The binder covers a largely helical surface, edged by loops and a short strand, on the asparaginase/glutaminase C-terminal domain-containing protein of a Thermoplasmatales archaeon. The starting design is a 75-residue minibinder with three helices.

Target sequence: MCEDVALVYFYPGMRADDIPEKKGIVIMGTGLGHVSKNLLSRLKELIENGSTVVMTSQCLYGRVNLNVYSTGRELLKIGVIPAEDMLPEVAYVKLMWVLAHAKDREEIKKLMLTNIAGEIGDRTLY

Starting binder: MSEYERELRRQLRKSLAGMDPEEFPEFMRRVARYFRRNRGILRSEEKLRALKEILKEVEEEMRRKKKKKRKRKRR

Modelled complex:
């Protein structure tokens, strides 16, 4: 298990330095998984330095969708992993395990987005 | 680190320290089910109150399964 993971609650006014450098970072964003635009550079720096960043939602029944707004598309572009409807605590636990077992960044993303035991809800057909 | 994260981490570390990798899918199922059922609880202390007991149950079940695998026939 990799314990070098942080659970970060986003709030308006959060500063770049409030997001710690860890191997794994689970962000609890607002709505569909958003953070203020001023945090993009910090998250990009962390990912470039080897961190895995996973976006979750503060909403009780939220599902992350980063494709809706330009800031969300920028988050995807820099490598933030959208956790779908995984609850923040669940994504936190899963990331600790994934970081200990995945061999590289691509496998980390694949494992985080693979439903292992019902932590990710099924998608409805469009 | 918030007090919620500190307590959550403390409870999880105990369970994960002795867990075989093959046990993780069932562990994840129980943890995901717990937080889904309790997602409406706003107070952090209340939300984590029963988590310790669920983790203890999971550890007990894993020990019982290991004992059954090593059990010899009665004489």
């Amino acid at each position: 298990m990799c314990e070098d993971v942080a659970l970060v609650y986003f709030y308006p006014g959060m500063r770049a330095d409030d997001i710690p450098e860890k191997k794994g970072i689970v962000i609890m964003g607002t709505g569909l998984g958003h953070v203020s635009k001023n945090l993009l550079s910090r998250l990009k720096e962390l990912i470039e330095n080897g961190s895995t960043v996973v976006m979750t939602s503060q909403c009780l029944y939220g599902r992350v969708n980063l494709n809706v707004y330009s800031t969300g598309r920028e988050l995807l572009k820099i490598g933030v992993i959208p956790a779908e409807d995984m609850l923040p605590e669940v994504a936190y636990v899963k990331l600790m395990w994934v970081l200990a077992h995945a061999k590289d960044r691509e496998e980390i993303k694949k494992l985080m987005l693979t439903n292992i035991a019902g932590e990710i809800g099924d998608r409805t057909l469009y | 680190m918030s007090e919620y994260e500190r307590e959550l981490r403390r409870q999880l570390r105990k369970s994960l320290a002795g867990m075989d990798p093959e046990e993780f899918p069932e562990f994840m199922r129980r943890v995901a089910r717990y937080f889904r059922r309790n997602r409406g609880i706003l107070r952090s202390e209340e939300k984590l109150r029963a988590l310790k007991e669920i983790l203890k149950e999971v550890e007990e079940e894993m020990r019982r399964k290991k004992k059954k695998k090593r059990k010899r026939k009665r004489r």

All structures and binding outcomes here are computed, not measured. Each variant is compared with the parent sequence, meaning the best design up to that point.

## Variant 1: R13P

Binder R13, in helix 1, forms a salt bridge with target E3. With R13P, predicted binding deteriorates sharply. Proline still touches E3 but cannot pair with its charge, and binder E5 loses hydrogen bonds to target L7 and Y92. Proline probably also distorts the helix.

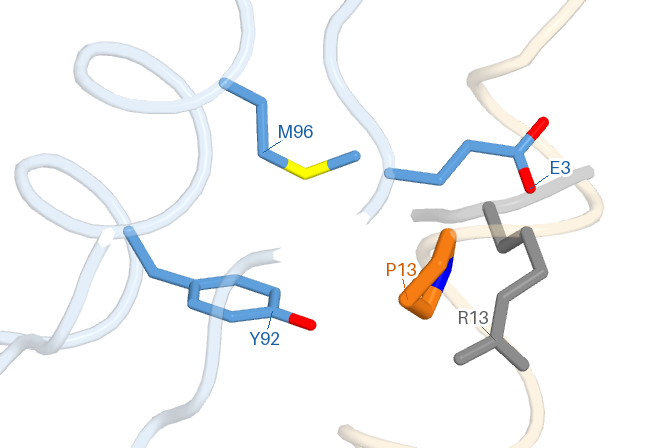
R13P near target E3, Y92 and M96, with the old binder overlaid on the new pose, the old side chain gray, the new one orange and target residues blue. Here and below, any dashes link polar atoms that lie close in one sampled model; the description keeps to bonds found in a majority of the models.

## Variant 2: R29Q

Binder R29, in helix 2, only grazes target A117. The R29Q variant is predicted to associate less readily than the parent sequence. Glutamine rests against A117, so the contacts do not explain the decline.

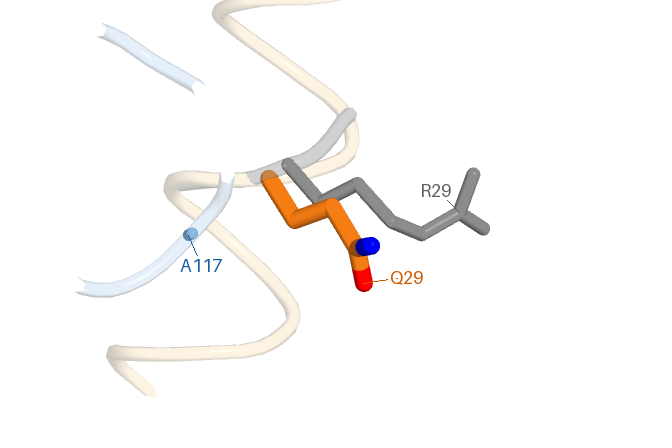
R29Q beside target A117.

## Variant 3: F24A, F35W, R36Y

In binder helix 2, F24 contacts target W97, F35 covers E89 and V90, and R36 hydrogen-bonds to the G118 backbone. The variant is expected to lose much of its affinity. No reliable bound arrangement emerges. Removing one ring while adding bulk elsewhere may spoil the fit, but the effects cannot be separated.

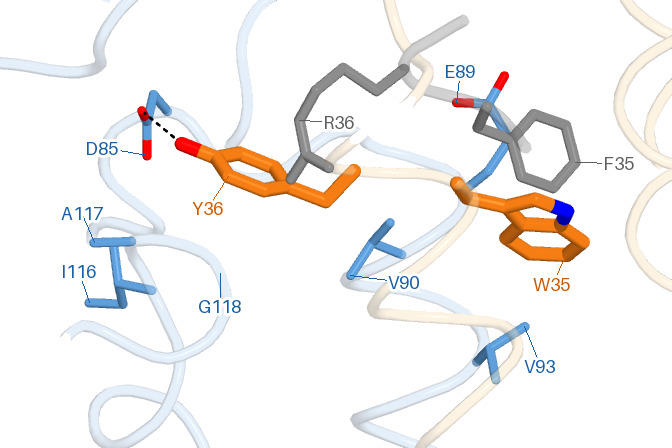
F35W and R36Y near target E89, V90 and G118.

## Variant 4: E5V, L12R, R39Y

Binder E5 hydrogen-bonds to target Y92 and the L7 backbone, while binder L12 and R39 touch target V93 and Y61, respectively. The predicted effect of these changes is a large reduction in binding. The binder cannot be placed with confidence. Lost hydrogen bonds and a charge introduced beside nonpolar V93 are both plausible causes.

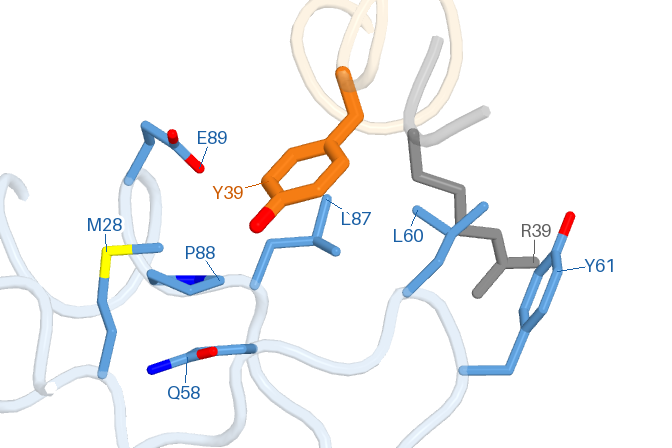
R39Y near target L60, Y61 and L87.

## Variant 5: M28L

Binder M28, in helix 2, lies among target V93, K94, A117 and E119. Computed affinity goes up with M28L, and the change is carried forward. Leucine trades V93 for I116, and binder R39 gains packing and a backbone hydrogen bond with target L60. The branched, less flexible side chain may seat the helix better against these loops.

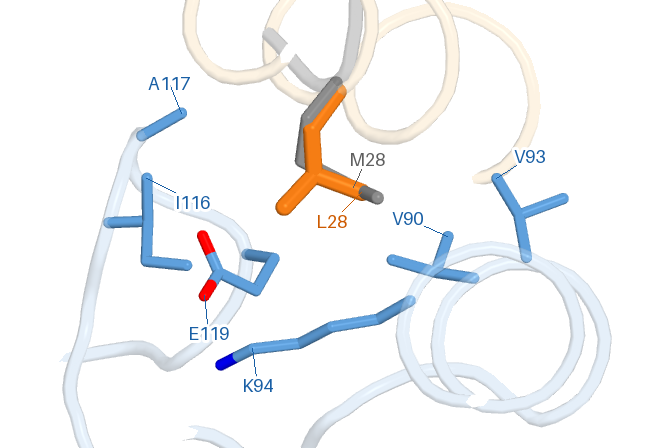
M28L among target V93, K94, I116, A117 and E119.

## Variant 6: K71V

Binder K71, late in helix 3, has no persistent target contact. With K71V, predicted binding holds steady, and the parent sequence stays. Valine makes no lasting contact either, which likely explains the tolerance, although binder R39 lets go of target L60.

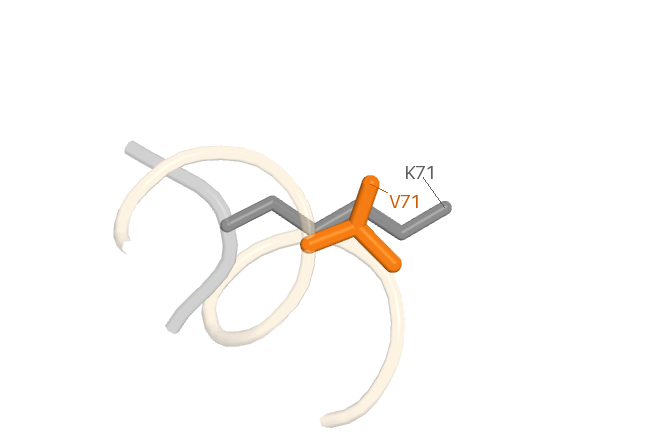
K71V, with no target residue close enough to draw.

## Variant 7: L8I

Binder L8, in helix 1, lies against target E89 and Y92. The L8I variant is predicted to associate far less readily than the parent sequence. Isoleucine keeps neither contact, and binder Y4 loses target E89. Branching nearer the backbone may fit poorly here, even though size is conserved.

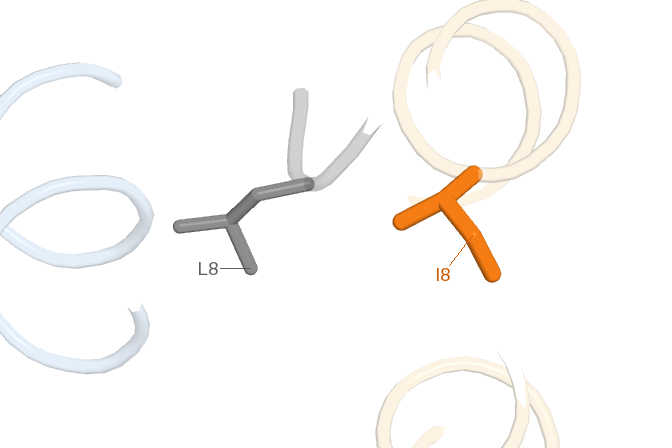
L8I, with the old binder overlaid on the new pose and no target residue within drawing range.

## Variant 8: L16M

Binder L16, in helix 1, touches target M1. The modelled effect of L16M is roughly neutral, and it is not retained. Methionine keeps M1 and also reaches target W97, suggesting that a flexible nonpolar chain is an adequate substitute.

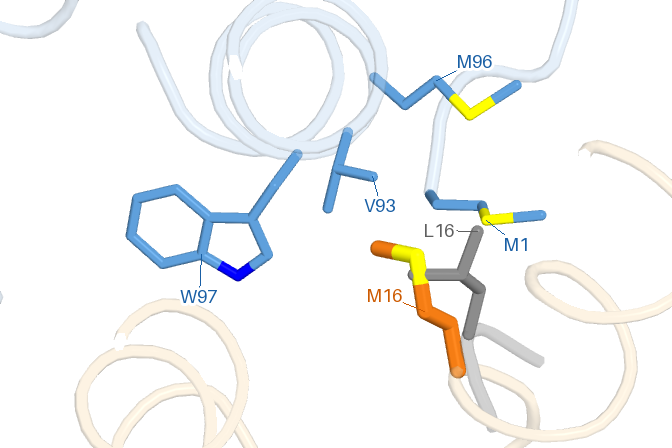
L16M near target M1, M96 and W97.

## Variant 9: R29L

Binder R29 still makes only marginal contact with target A117. Computed affinity is essentially flat with R29L, so arginine stays. Leucine settles against A117 as binder L28 loses it, and binder R43 gains a salt bridge with target E89. These shifts may offset each other.

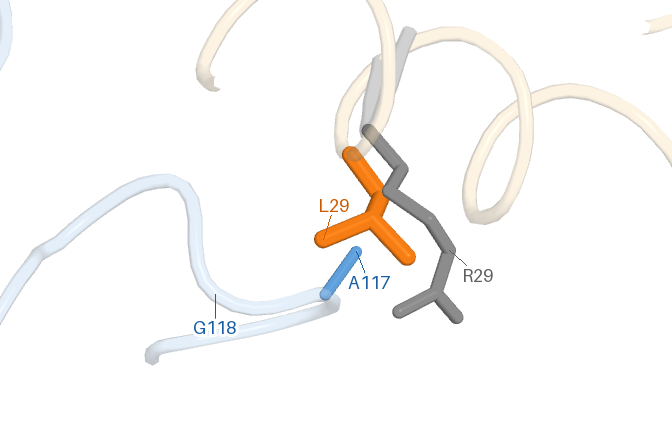
R29L beside target A117 and G118.

## Variant 10: F24A, P25A, L51M

Binder F24 rests on target K94 and W97, P25 skims target I116 and A117, and binder L51 has no stable contact. With these changes, predicted binding deteriorates greatly. A24 retains only W97, A25 is disengaged, and M51 reaches target V93. Binder R13 also loses its salt bridge with target E3. Loss of the F24 ring may contribute, but it is not tested alone.

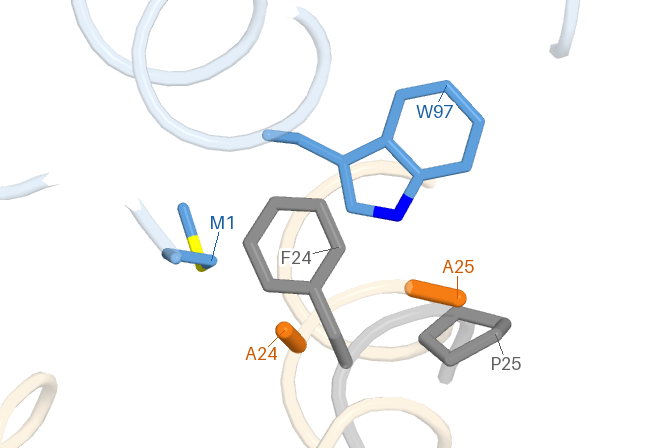
F24A and P25A near target M1 and W97, with the old binder overlaid on the new pose.

## Variant 11: P21R, F24I, F35M

Binder P21, in a loop, touches target H101, while F24 meets target K94 and W97, and F35 meets E89 and V90. This variant is predicted to associate less readily than the parent sequence. R21 hardly reaches H101, I24 contacts target M1 and W97, and M35 keeps the same partners. The binder shifts, drawing its L28 away from target K94, A117 and E119, which may account for the decline.

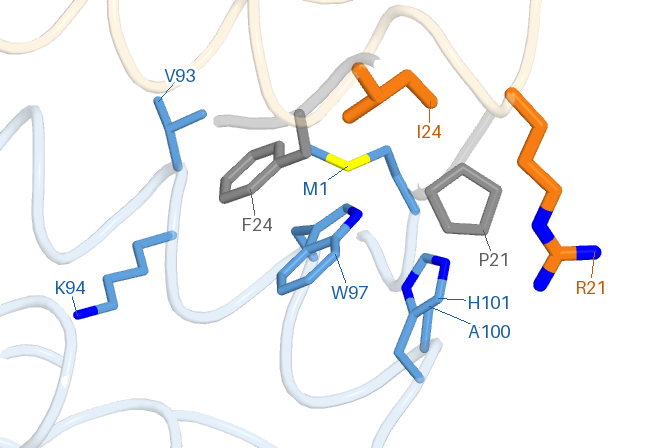
F24I and P21R near target M1, W97 and H101.

## Variant 12: R9Y, L28V, V31A

Binder R9 forms a salt bridge with target E3 and hydrogen-bonds to Y92 and the E3 and V5 backbones. Binder L28 contacts target K94, I116, A117 and E119, and binder V31 brushes V90. The variant is expected to lose a great deal of affinity. With no dependable bound structure, a combined loss of polar anchoring and nonpolar bulk is only a possible explanation.

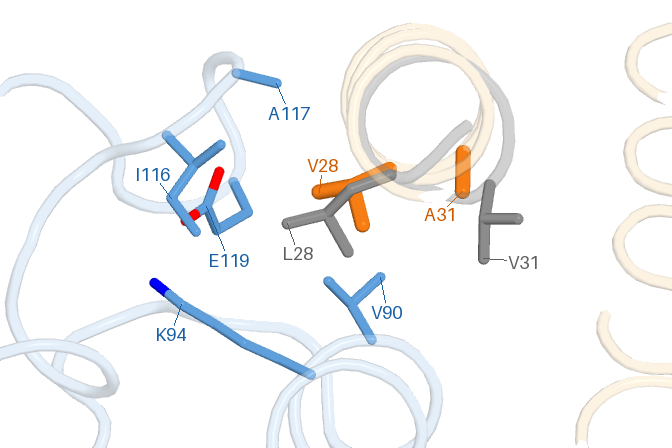
L28V and V31A near target V90, K94 and I116.

## Variant 13: S44M

Binder S44, in helix 3, has no consistent target contact. The predicted effect of S44M is an improvement, and it joins M28L in the parent sequence. Methionine reaches target L7, and binder L12, R13 and L16 all gain contact with target M96, while binder Y4 releases E89. The longer nonpolar chain appears to favor a different seating of the binder.

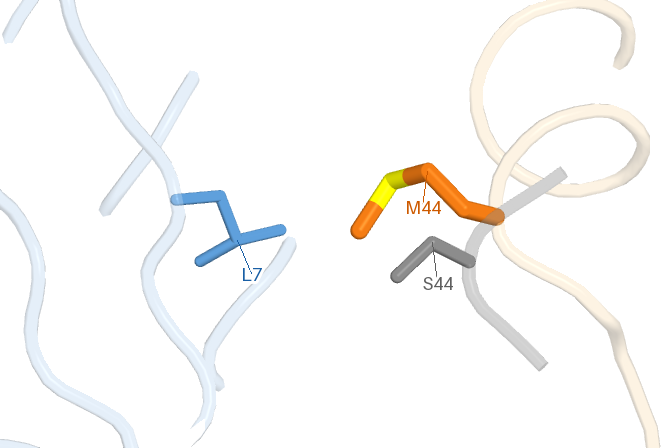
S44M beside target L7, with the old binder overlaid on the new pose.

## Variant 14: L51F

Binder L51, in helix 3, now sits against target Y92 and V93. Computed affinity drops steeply with L51F. Phenylalanine only grazes V93, binder R13 and L16 lose target M96, and binder Y4 returns to target E89. In this background, the ring seems to undo the seating gained with S44M.

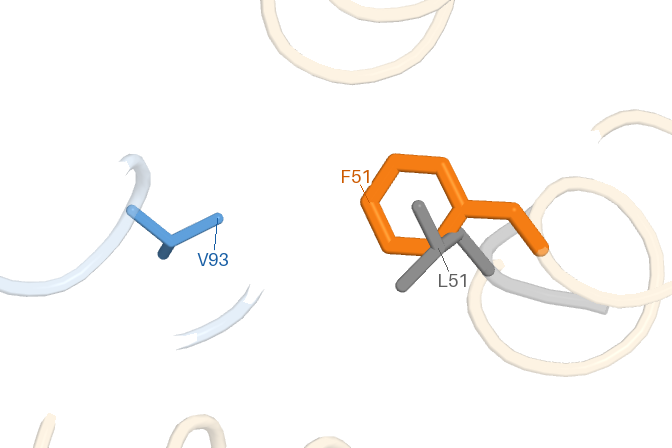
L51F beside target V93, with the old binder overlaid on the new pose.

## Variant 15: Y4I, D20S, L51F

In the parent sequence, Y4 has no lasting target contact, loop residue D20 brushes target W97, and L51 touches target Y92 and V93. Predicted binding improves, and all three changes are carried forward. I4 remains disengaged and S20 marginal, but F51 spans target E89, Y92 and V93. Binder R9 gains a salt bridge with target D4, though it also approaches the like-charged target K22.

Since L51F alone is unfavorable, its accommodation evidently depends on Y4I, D20S or both. One possibility is that removing Y4 eliminates a hydrogen bond to E89 that supports a competing arrangement.

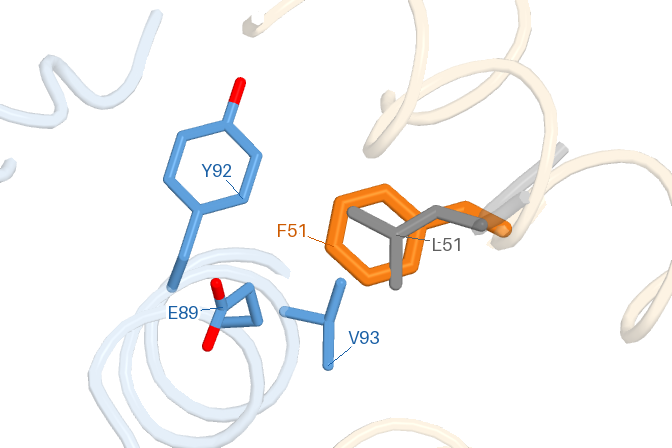
L51F with target E89, Y92 and V93.

## Variant 16: L16Y

Binder L16 now contacts target V93, M96 and W97. The L16Y variant is predicted to associate much less readily than the parent sequence. Tyrosine keeps only M96, binder L12 loses that same residue, and binder R9 loses its salt bridge with target D4. A rigid, polar-tipped ring probably suits this patch less well than leucine or the methionine tolerated earlier.

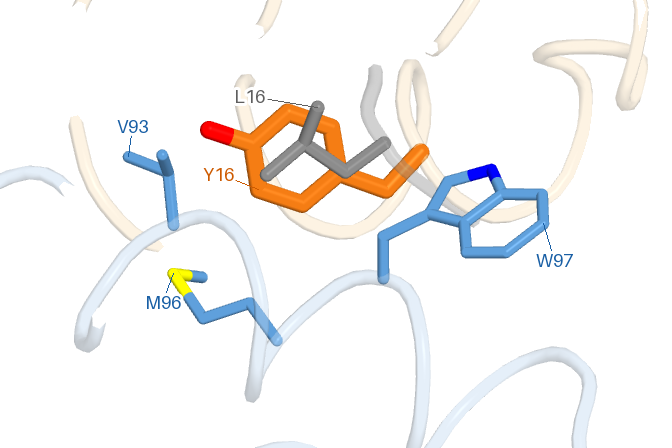
L16Y near target V93, M96 and W97.

## The resulting design and the target's preferences

The best design is variant 15, which carries Y4I, D20S, M28L, S44M and L51F and is predicted to bind far better than the starting binder.

Final binder: MSEIERELRRQLRKSLAGMSPEEFPEFLRRVARYFRRNRGILRMEEKLRAFKEILKEVEEEMRRKKKKKRKRKRR

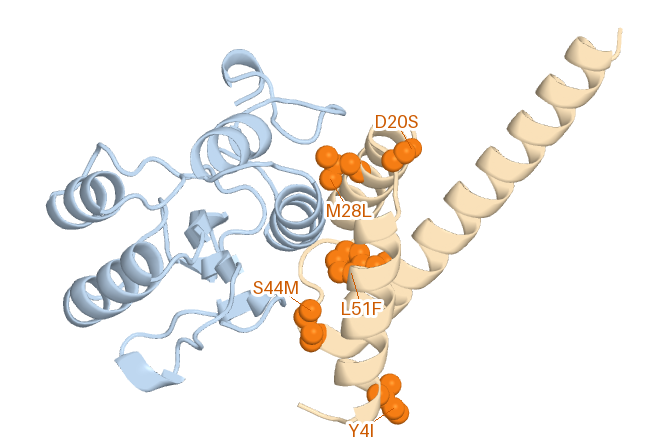
The final complex, with the target pale blue, the binder pale orange and side chains that differ from the start as orange spheres.

The predictions favor a nonpolar binder face over the target helix running from E89 to H101. Aliphatic chains at binder positions 12 and 16 cover target M96, phenylalanine at 24 meets K94 and W97, and leucine at 28 reaches the I116 to E119 loop. Phenylalanine at 35 and methionine at 44 extend this face to target E89 and Y92, respectively. Phenylalanine at 51 is favored only in the variant that also carries Y4I and D20S.

Around that face, the modelled interface relies on long basic side chains. Binder R9 and R13 pair with target D4, binder K47 pairs with E89, and binder R36 and R39 hydrogen-bond to target loop backbones. The predictions argue against proline at 13, isoleucine at 8, tyrosine at 16 and glutamine at 29, and against replacing several established interface residues at once.